The target is a DUF2147 domain-containing protein from Paracoccaceae.

Target sequence: MVFRPYLFAAVLISASVAALSAQADPIQGTWQVEPDHKGQVGQVVIRRCGESFCGRVVKVHDSTGKSVVTRSMGRDLFWGLKAKGNGRYEGGRVWVPLYDREYDAKAQLRGDRLRVLGCIGPLCDGQTWFRSR

Starting nanobody, numbered sequentially along the chain: QVQLVESGGGLVQAGGSLRLSCAASGSNISDYIMGWYRQAPGKERELVAAIRRTDGATYYADSVKGRFTISRDNAKNTVYLQMNSLKPEDTAVYYCAAFRLLTGEGYWGQGTQVTVSS

Here is the predicted structure of the unmutated complex.
Amino acid sequence: MVFRPYLFAAVLISASVAALSAQADPIQGTWQVEPDHKGQVGQVVIRRCGESFCGRVVKVHDSTGKSVVTRSMGRDLFWGLKAKGNGRYEGGRVWVPLYDREYDAKAQLRGDRLRVLGCIGPLCDGQTWFRSR
Amino acid sequence: QVQLVESGGGLVQAGGSLRLSCAASGSNISDYIMGWYRQAPGKERELVAAIRRTDGATYYADSVKGRFTISRDNAKNTVYLQMNSLKPEDTAVYYCAAFRLLTGEGYWGQGTQVTVSS
Repeated sequence: MVFRPYLFAAVLISASVAALSAQADPIQGTWQVEPDHKGQVGQVVIRRCGESFCGRVVKVHDSTGKSVVTRSMGRDLFWGLKAKGNGRYEGGRVWVPLYDREYDAKAQLRGDRLRVLGCIGPLCDGQTWFRSR
Repeated sequence: QVQLVESGGGLVQAGGSLRLSCAASGSNISDYIMGWYRQAPGKERELVAAIRRTDGATYYADSVKGRFTISRDNAKNTVYLQMNSLKPEDTAVYYCAAFRLLTGEGYWGQGTQVTVSS
């Protein structure tokens, strides 16, 4: 019987592309929150939470740069944001500590700027956050 | 600091009307949403109506749509709640509030009683 070594080149490319598209979303990372009316500034970490994105307050500083502890620290501020394309994220919820209530949340990403909105029905209010290092 | 002062509560017959006023004072209050919450005995506080003072965009709870109207007078830093076609279930303490949605920052007034008799 004829002996022949068989050589098949493995196709290596398609799994790498699928893995990259599943791993990275530009909304993920640390975001600097603009100062509020008390001069307090925060940092929010956005991460993947299942098939959506959630954000957690990890740091708050007062107007002098001193760290402060707030009721929102260490828990998710918002969750359930789903990417809709063109930098849009919708279908989320936000927790408002003062009222202990959830409202609708959505966001628009443009480069290193993230416009984040909380909504009570058609009435929205929000901020622009900047990517942190 | 923001200070909120309500007025206009009282006793009224079912089908009647009341107008609540909330005067706001303090620094940088133009960025706040202002609104009215109510709390009936044994119930949690509920948002009834809200207005964004800068552009006048509004929200109403389903239970009051078509009967209540929120409005603003930015020159006086005041918001109003016109309550028409009042029902006994509208009986509650009505609280003015000034708040931001994302930070949870906010202020309450002292409350004004509204009682609707049948």

All structures and binding changes described here are computed predictions, and none has been checked by experiment.

## Round 1: Arg53Phe + Phe99Leu

The binder's Arg53, in CDR2, has no steady contact with the target, while Phe99, in CDR3, grazes target Tyr99 and Ile120. Predicted binding is improved, and this design becomes the parent.

Phe53 makes no steady contact either, and Leu99 only brushes target Tyr99 and Asp125. Nearby, binder Leu101 gains packing on target Tyr103, and binder Leu102 on target Val94. The smaller leucine may let CDR3 settle better, but neither swap is tested alone.

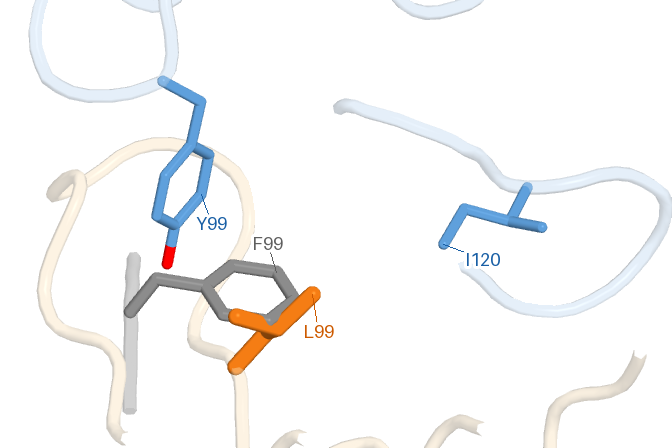
Phe99Leu beside target Tyr99 and Ile120, with the old side chain gray, the new one orange and target residues blue. Each close-up shows one of several predicted models, with close polar atoms joined by dashes; only those that persist from model to model count as bonds in the text.

## Round 2: Thr58Trp + Leu101Gln + Glu105Met

In CDR2, Thr58 grazes target Pro122 and Leu123. In CDR3, Leu101 packs against target Tyr103, Gly118, Cys119, Ile120 and Asp125, with a backbone hydrogen bond to Asp125, and the backbone of Glu105 bonds to target Tyr99. The variant is predicted to bind far more weakly, so the parent stays.

No reliable pose emerges. One plausible cost is placing glutamine's polar amide on a largely hydrophobic patch.

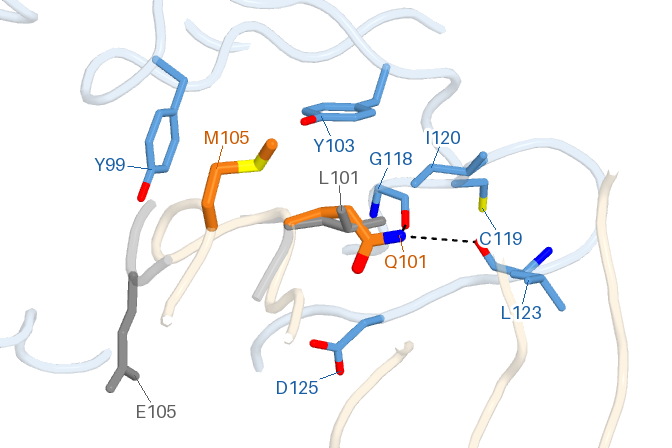
Leu101Gln and Glu105Met near target Tyr99, Tyr103, Ile120 and Asp125.

## Round 3: Arg100Leu + Leu101Tyr

The binder's Arg100 packs against target Asp125 and forms a salt bridge with it, next to the hydrophobic contacts of Leu101. The calculation strongly disfavors this pair, and it is dropped.

The complex cannot be modelled with confidence. Leucine has no charge to offer the aspartate, and tyrosine may fit poorly where Leu101 sits.

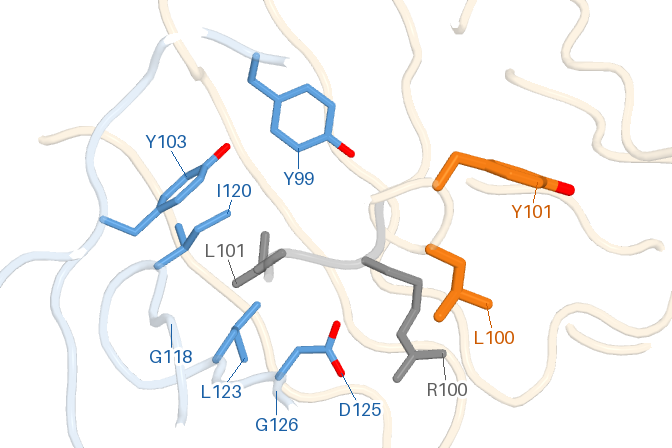
Leu101Tyr and Arg100Leu laid onto the parent's pose, near target Tyr103, Ile120 and Asp125.

## Round 4: Ala57Glu + Thr103Gly

Ala57 in CDR2 just reaches target Leu123, and Thr103 in CDR3 rests against target Gln127. Predicted binding is essentially unchanged, and the parent is retained.

Glu57 packs against target Pro122 and Leu123, while Gly103 only skims target Asp36 and Gln127. Binder Arg100 and Glu105 add hydrogen bonds to target Tyr99 and His37, respectively. These gains may simply offset the lost threonine packing.

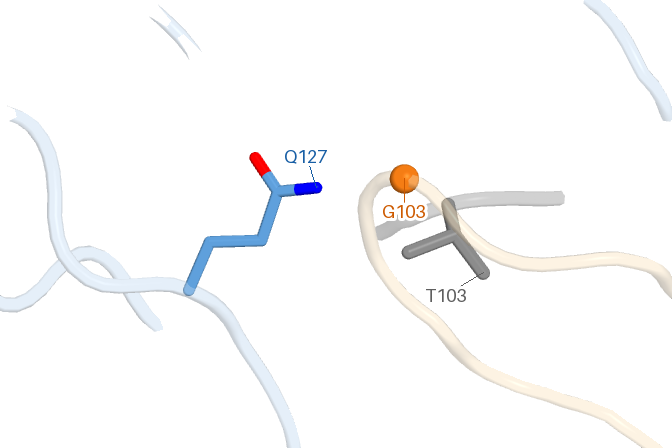
Thr103Gly beside target Gln127.

## Round 5: Ala57Tyr + Leu102Tyr

Ala57 lies lightly against target Leu123. Leu102, in CDR3, covers the target's strand residues Val94, Val116, Leu117, Gly118, Gly126 and Gln127. This design is expected to be a much weaker binder and is set aside.

It has no trustworthy pose. A rigid ring with a polar hydroxyl may suit the valine-lined surface less well than leucine, although Tyr57 could also be responsible.

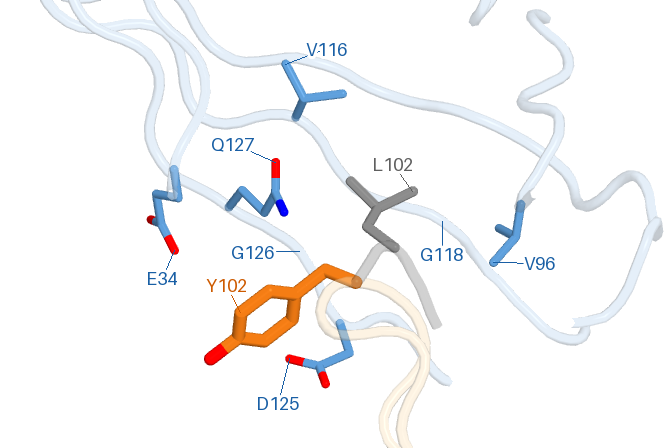
Leu102Tyr near target Val96, Val116, Gly118 and Gln127.

## Round 6: Tyr59Gln + Leu101Phe

Tyr59 in CDR2 lies across target Ile120, Gly121 and Leu123, and binder Leu101 also touches Ile120. Together the swaps are predicted to impair binding severely, so neither is kept.

Phe101 preserves the leucine's contacts, but Gln59 touches only target Leu123. Binder Leu47, in the framework, loses target Ile120, and binder Leu102 loses target Val94 and Leu117. Thinner hydrophobic packing probably contributes, whichever swap causes it.

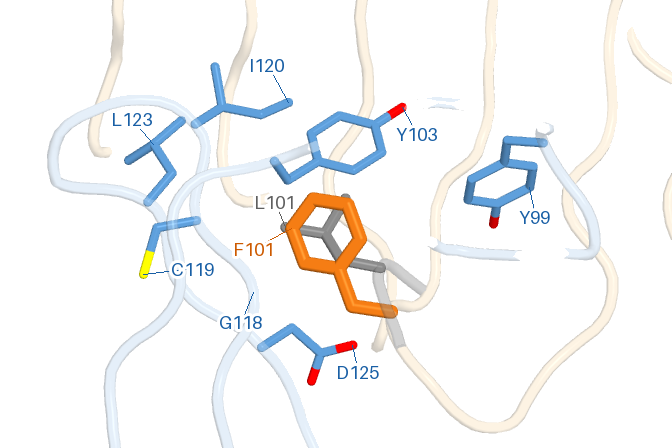
Leu101Phe among target Tyr103, Cys119, Ile120 and Asp125.

## Round 7: Asp31Arg + Ala57Glu + Gly104Gln

Asp31 in CDR1 has no lasting target contact, Ala57 grazes target Leu123, and Gly104 in CDR3 makes a backbone hydrogen bond to target Tyr99. The variant is predicted to bind more tightly and becomes the parent.

Gln104 packs against target Val96, Pro97 and Leu98 and hydrogen-bonds to the Leu98 backbone, while binder Arg100 gains a backbone bond to target Tyr99. Glu57 again meets target Pro122 and Leu123, and Arg31 makes no steady contact. Glutamine plausibly helps by reaching surface that glycine cannot, though its share is not isolated.

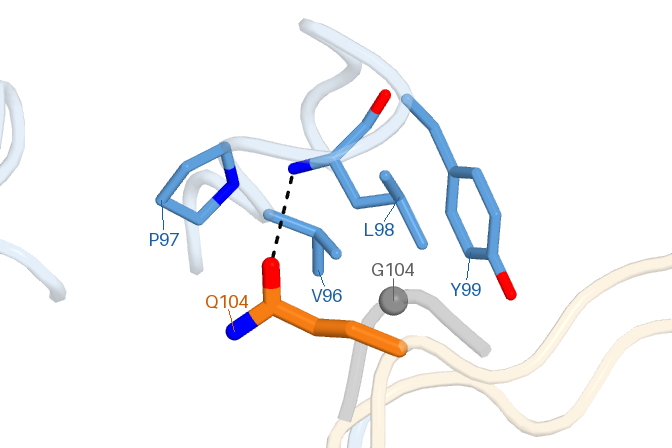
Gly104Gln beside target Val96, Pro97, Leu98 and Tyr99.

## Round 8: Ala50Val + Tyr59Phe + Arg100Ser

In CDR2, Ala50 brushes target Leu123, and Tyr59 spans target Ile120 through Leu123. Arg100 holds the salt bridge to target Asp125. Predicted binding is sharply reduced, leaving the parent in place.

Val50 now packs on target Leu123, which Phe59 gives up. Ser100 keeps the backbone bond to target Tyr99 but loses Asp125, and binder Gln104 releases target Val96 and Leu98. The missing charge pair is a likely contributor.

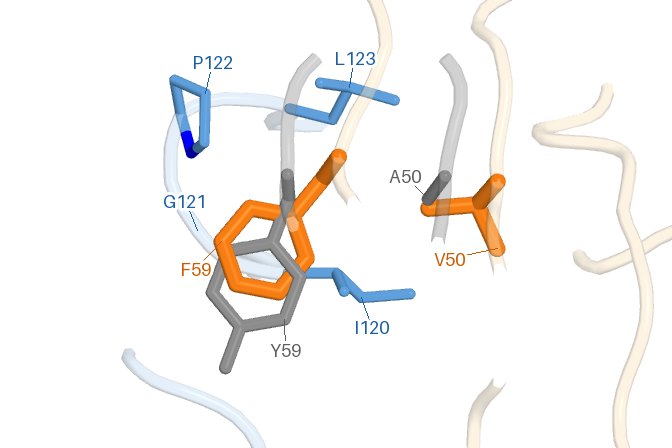
Tyr59Phe and Ala50Val against target Ile120, Gly121, Pro122 and Leu123.

## Round 9: Met34Val + Thr54Ala + Thr103Gly

Neither Met34 in CDR1 nor Thr54 in CDR2 steadily touches the target, and Thr103 now only skims target Gly126 and Gln127. The calculation favors this combination, which becomes the parent.

Val34 and Ala54 also lack steady contacts, and Gly103 grazes target His37, Val96, Leu98 and Tyr99. Binder Arg100 and Gln104 gain hydrogen bonds to the backbone of target Gly126, and Gln104 packs on target Gln127, although binder Leu101 and Leu102 shed some packing. Glycine may let the loop rearrange. It brought no net gain alongside Ala57Glu in round 4, so any benefit would depend on context.

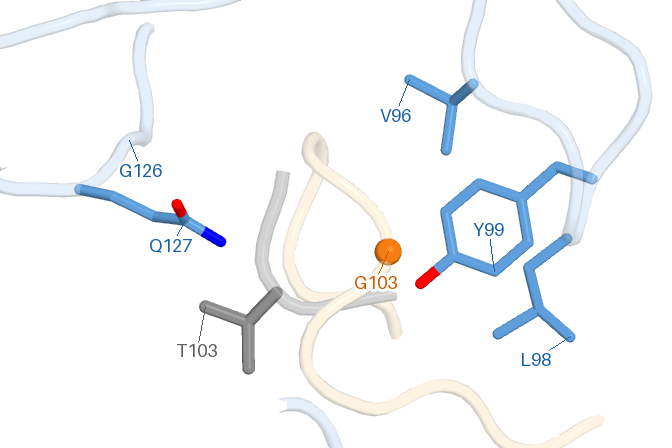
Thr103Gly near target Val96, Leu98, Tyr99, Gly126 and Gln127.

## Round 10: Tyr59Phe + Leu101Tyr + Leu102Ala

Tyr59 covers target Ile120, Gly121 and Leu123. Leu101 sits on target Tyr103, Cys119, Ile120 and Asp125, and Leu102 on target Val94, Val116, Gly126 and Gln127. The design is predicted to bind more weakly and is not kept.

The pose shifts. Tyr101 moves onto the valine patch, Ala102 makes backbone bonds to target Asp125 and Gln127, and Phe59 packs only on target Pro122. The tyrosine seems to fill the space Leu102 vacates, at the price of its original site.

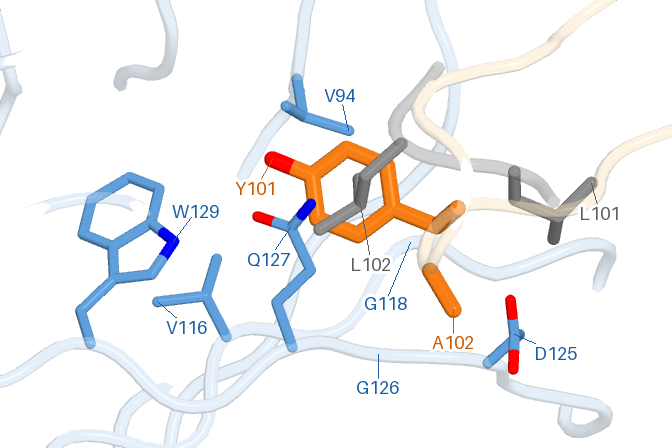
Leu101Tyr and Leu102Ala near target Val94, Val116, Asp125 and Gln127.

## Round 11: Leu99Gly + Leu101Gly + Leu102Phe

The binder's Leu99 now packs against target Tyr99, while Leu101 and Leu102 occupy the Ile120 and Val116 patches of the target. A far weaker binder is expected, and the parent stands.

In a shifted pose, both glycines only skim the target, and binder Arg100 loses its salt bridge. Phe102 reaches target Leu77 and Trp129, and the framework gains contacts. These apparently cannot replace the anchoring lost from a now more flexible CDR3.

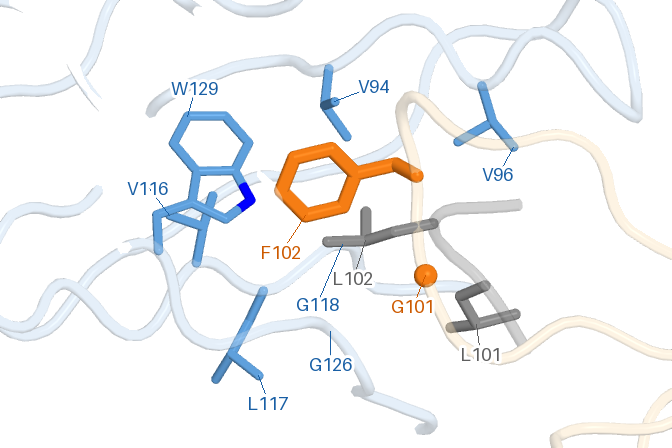
Leu102Phe and Leu101Gly near target Val94, Val96, Val116 and Trp129.

## Round 12: Ile33Ala + Thr58Ile + Leu101Arg

Ile33 in CDR1 packs against target Leu123, Thr58 grazes target Pro122 and Leu123, and Leu101 rests between target Tyr103 and Ile120. The swaps are predicted to impair binding greatly and are discarded.

No dependable pose is found. Alanine removes hydrophobic bulk, and arginine brings a charge to a mostly nonpolar site, a cost that nearby target Asp125 may not repay.

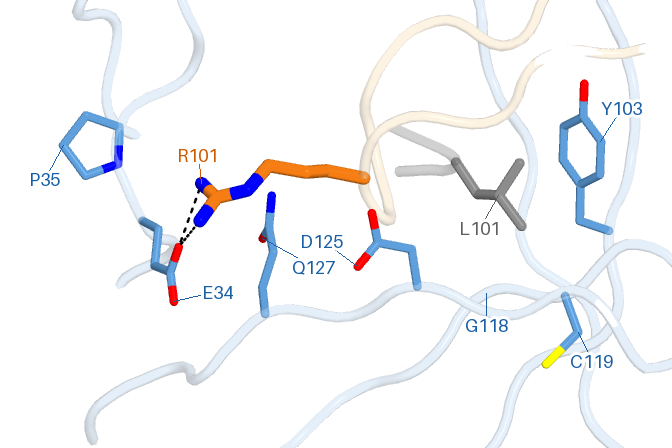
Leu101Arg near target Glu34, Tyr103, Cys119 and Asp125.

## Round 13: Thr58Arg + Tyr59Trp + Leu101Trp

Thr58 lies at the edge of target Pro122 and Leu123, while Tyr59 and Leu101 both press on target Ile120. Predicted binding is much reduced, so the parent continues.

Arg58 remains peripheral, and Trp59 loses target Gly121. Trp101 keeps the leucine's contacts, adding packing on target Leu123 and a hydrogen bond to target Tyr103. However, binder Leu47 loses target Ile120, and binder Gln104 loses target Gly126 and Gln127. The large rings may gain local contacts by displacing other parts of the interface.

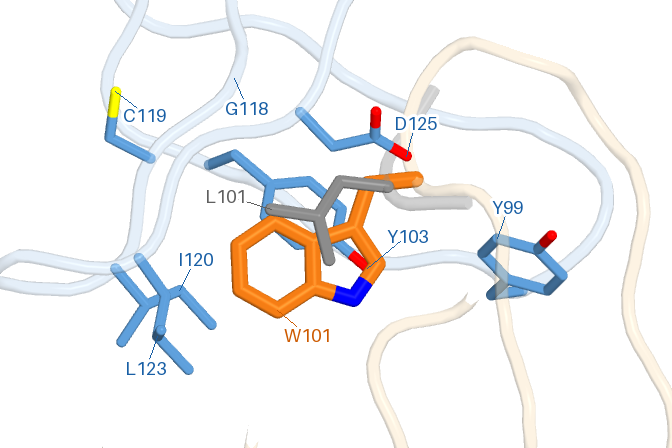
Leu101Trp among target Tyr103, Ile120, Leu123 and Asp125.

## Round 14: Glu57Ser + Thr58Trp + Glu105Asp

Glu57 packs against target Pro122 and Leu123, Thr58 brushes the same pair, and Glu105 bonds through its backbone to target Tyr99. Predicted binding is about the same, and the parent is kept.

Ser57 only grazes target Leu123, Trp58 stays marginal, and Asp105 preserves the backbone bond. These side chains appear to matter little, which suggests that Thr58Trp was not the main problem in round 2.

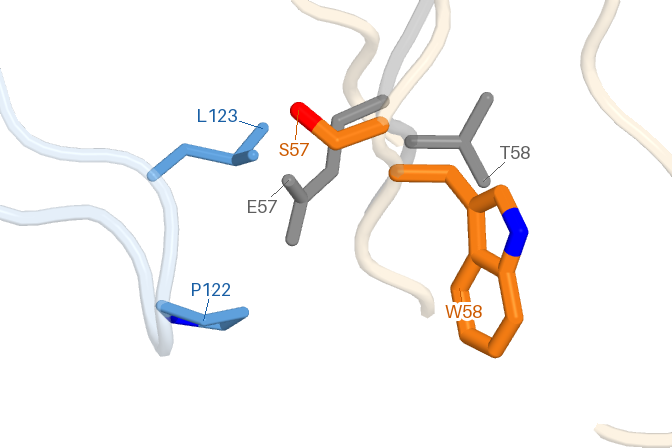
Glu57Ser and Thr58Trp beside target Pro122 and Leu123.

## Round 15: Tyr59Gly + Arg100Glu + Leu101Gln

Tyr59 and Leu101 share target Ile120, while Arg100 pairs with target Asp125 and hydrogen-bonds to target Tyr99 and Gly126. This set is heavily disfavored by the calculation and goes no further.

The nanobody takes a different pose, in which Glu100 and Gln101 have no steady contacts and Gly59 only brushes target Ile120 through Pro122. In the original pose, glutamate would probably repel target Asp125, and much of the hydrophobic packing would be gone.

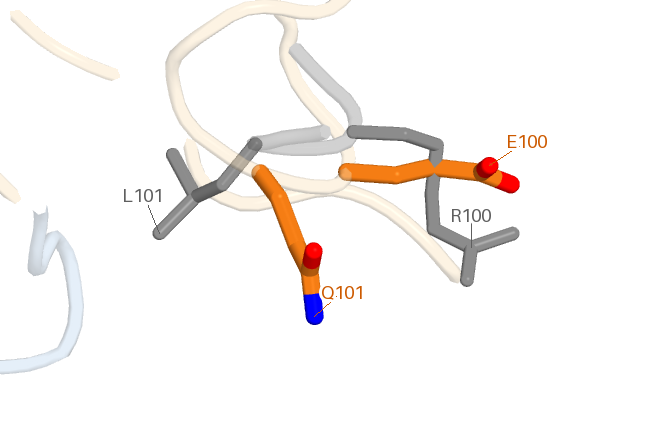
Leu101Gln and Arg100Glu, with the parent binder laid onto the variant's pose.

## Round 16: Tyr59Ile + Leu102Phe

Tyr59 rests on target Ile120, Gly121 and Leu123, and Leu102 on target Val94, Val116, Gly126 and Gln127. The variant is predicted to bind much more weakly and is not adopted.

Ile59 loses target Gly121, whereas Phe102 extends to target Val96, Leu117 and Trp129. As in round 13, binder Leu47 and Gln104 lose their hold on target Ile120 and on Gly126 and Gln127, respectively. Broader contact at one position again seems to cost fit elsewhere.

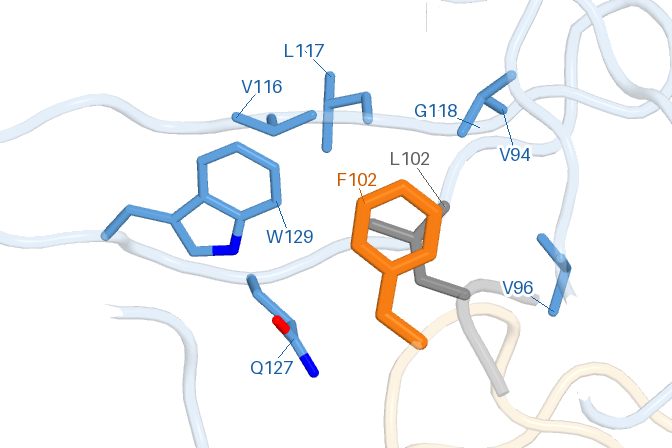
Leu102Phe against target Val94, Val96, Val116, Gln127 and Trp129.

## What the predictions favor

The best design comes from round 9 and carries Asp31Arg + Met34Val + Arg53Phe + Thr54Ala + Ala57Glu + Phe99Leu + Thr103Gly + Gly104Gln. It has a confidently modelled interface and is predicted to bind far more tightly than the starting nanobody.

Final sequence: QVQLVESGGGLVQAGGSLRLSCAASGSNISRYIVGWYRQAPGKERELVAAIRFADGETYYADSVKGRFTISRDNAKNTVYLQMNSLKPEDTAVYYCAALRLLGQEGYWGQGTQVTVSS

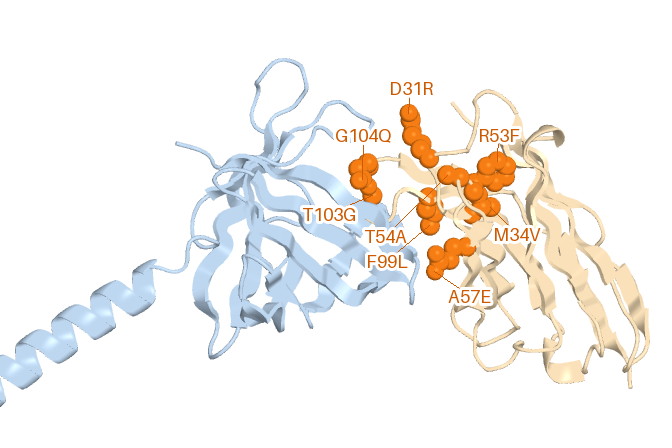
The final complex, with the target pale blue, the binder pale orange and side chains that differ from the start as orange spheres.

The predictions favor a CDR3 core of Arg100, Leu101 and Leu102: a positive charge for target Asp125, a medium-sized aliphatic side chain for target Tyr103, Cys119 and Ile120, and another for target Val94 and Val116. They also favor Tyr59 across the target's Ile120 to Leu123 turn, supported by hydrophobic Ile33 and Leu47. Every variant altering binder position 59, 100, 101 or 102 is disfavored, though each carries several swaps, so individual costs remain inferences.

Predicted gains come from around this core. The best design has leucine at binder position 99 against target Tyr99, glycine at 103, and a glutamine at 104 that meets target Gly126 and Gln127. Binder positions 57, 58 and 105 appear to tolerate some change. The calculations argue against removing or reversing the charge of Arg100, replacing Tyr59, or exchanging Leu101 and Leu102 for polar, tiny or aromatic residues, even when a larger ring touches more of the target.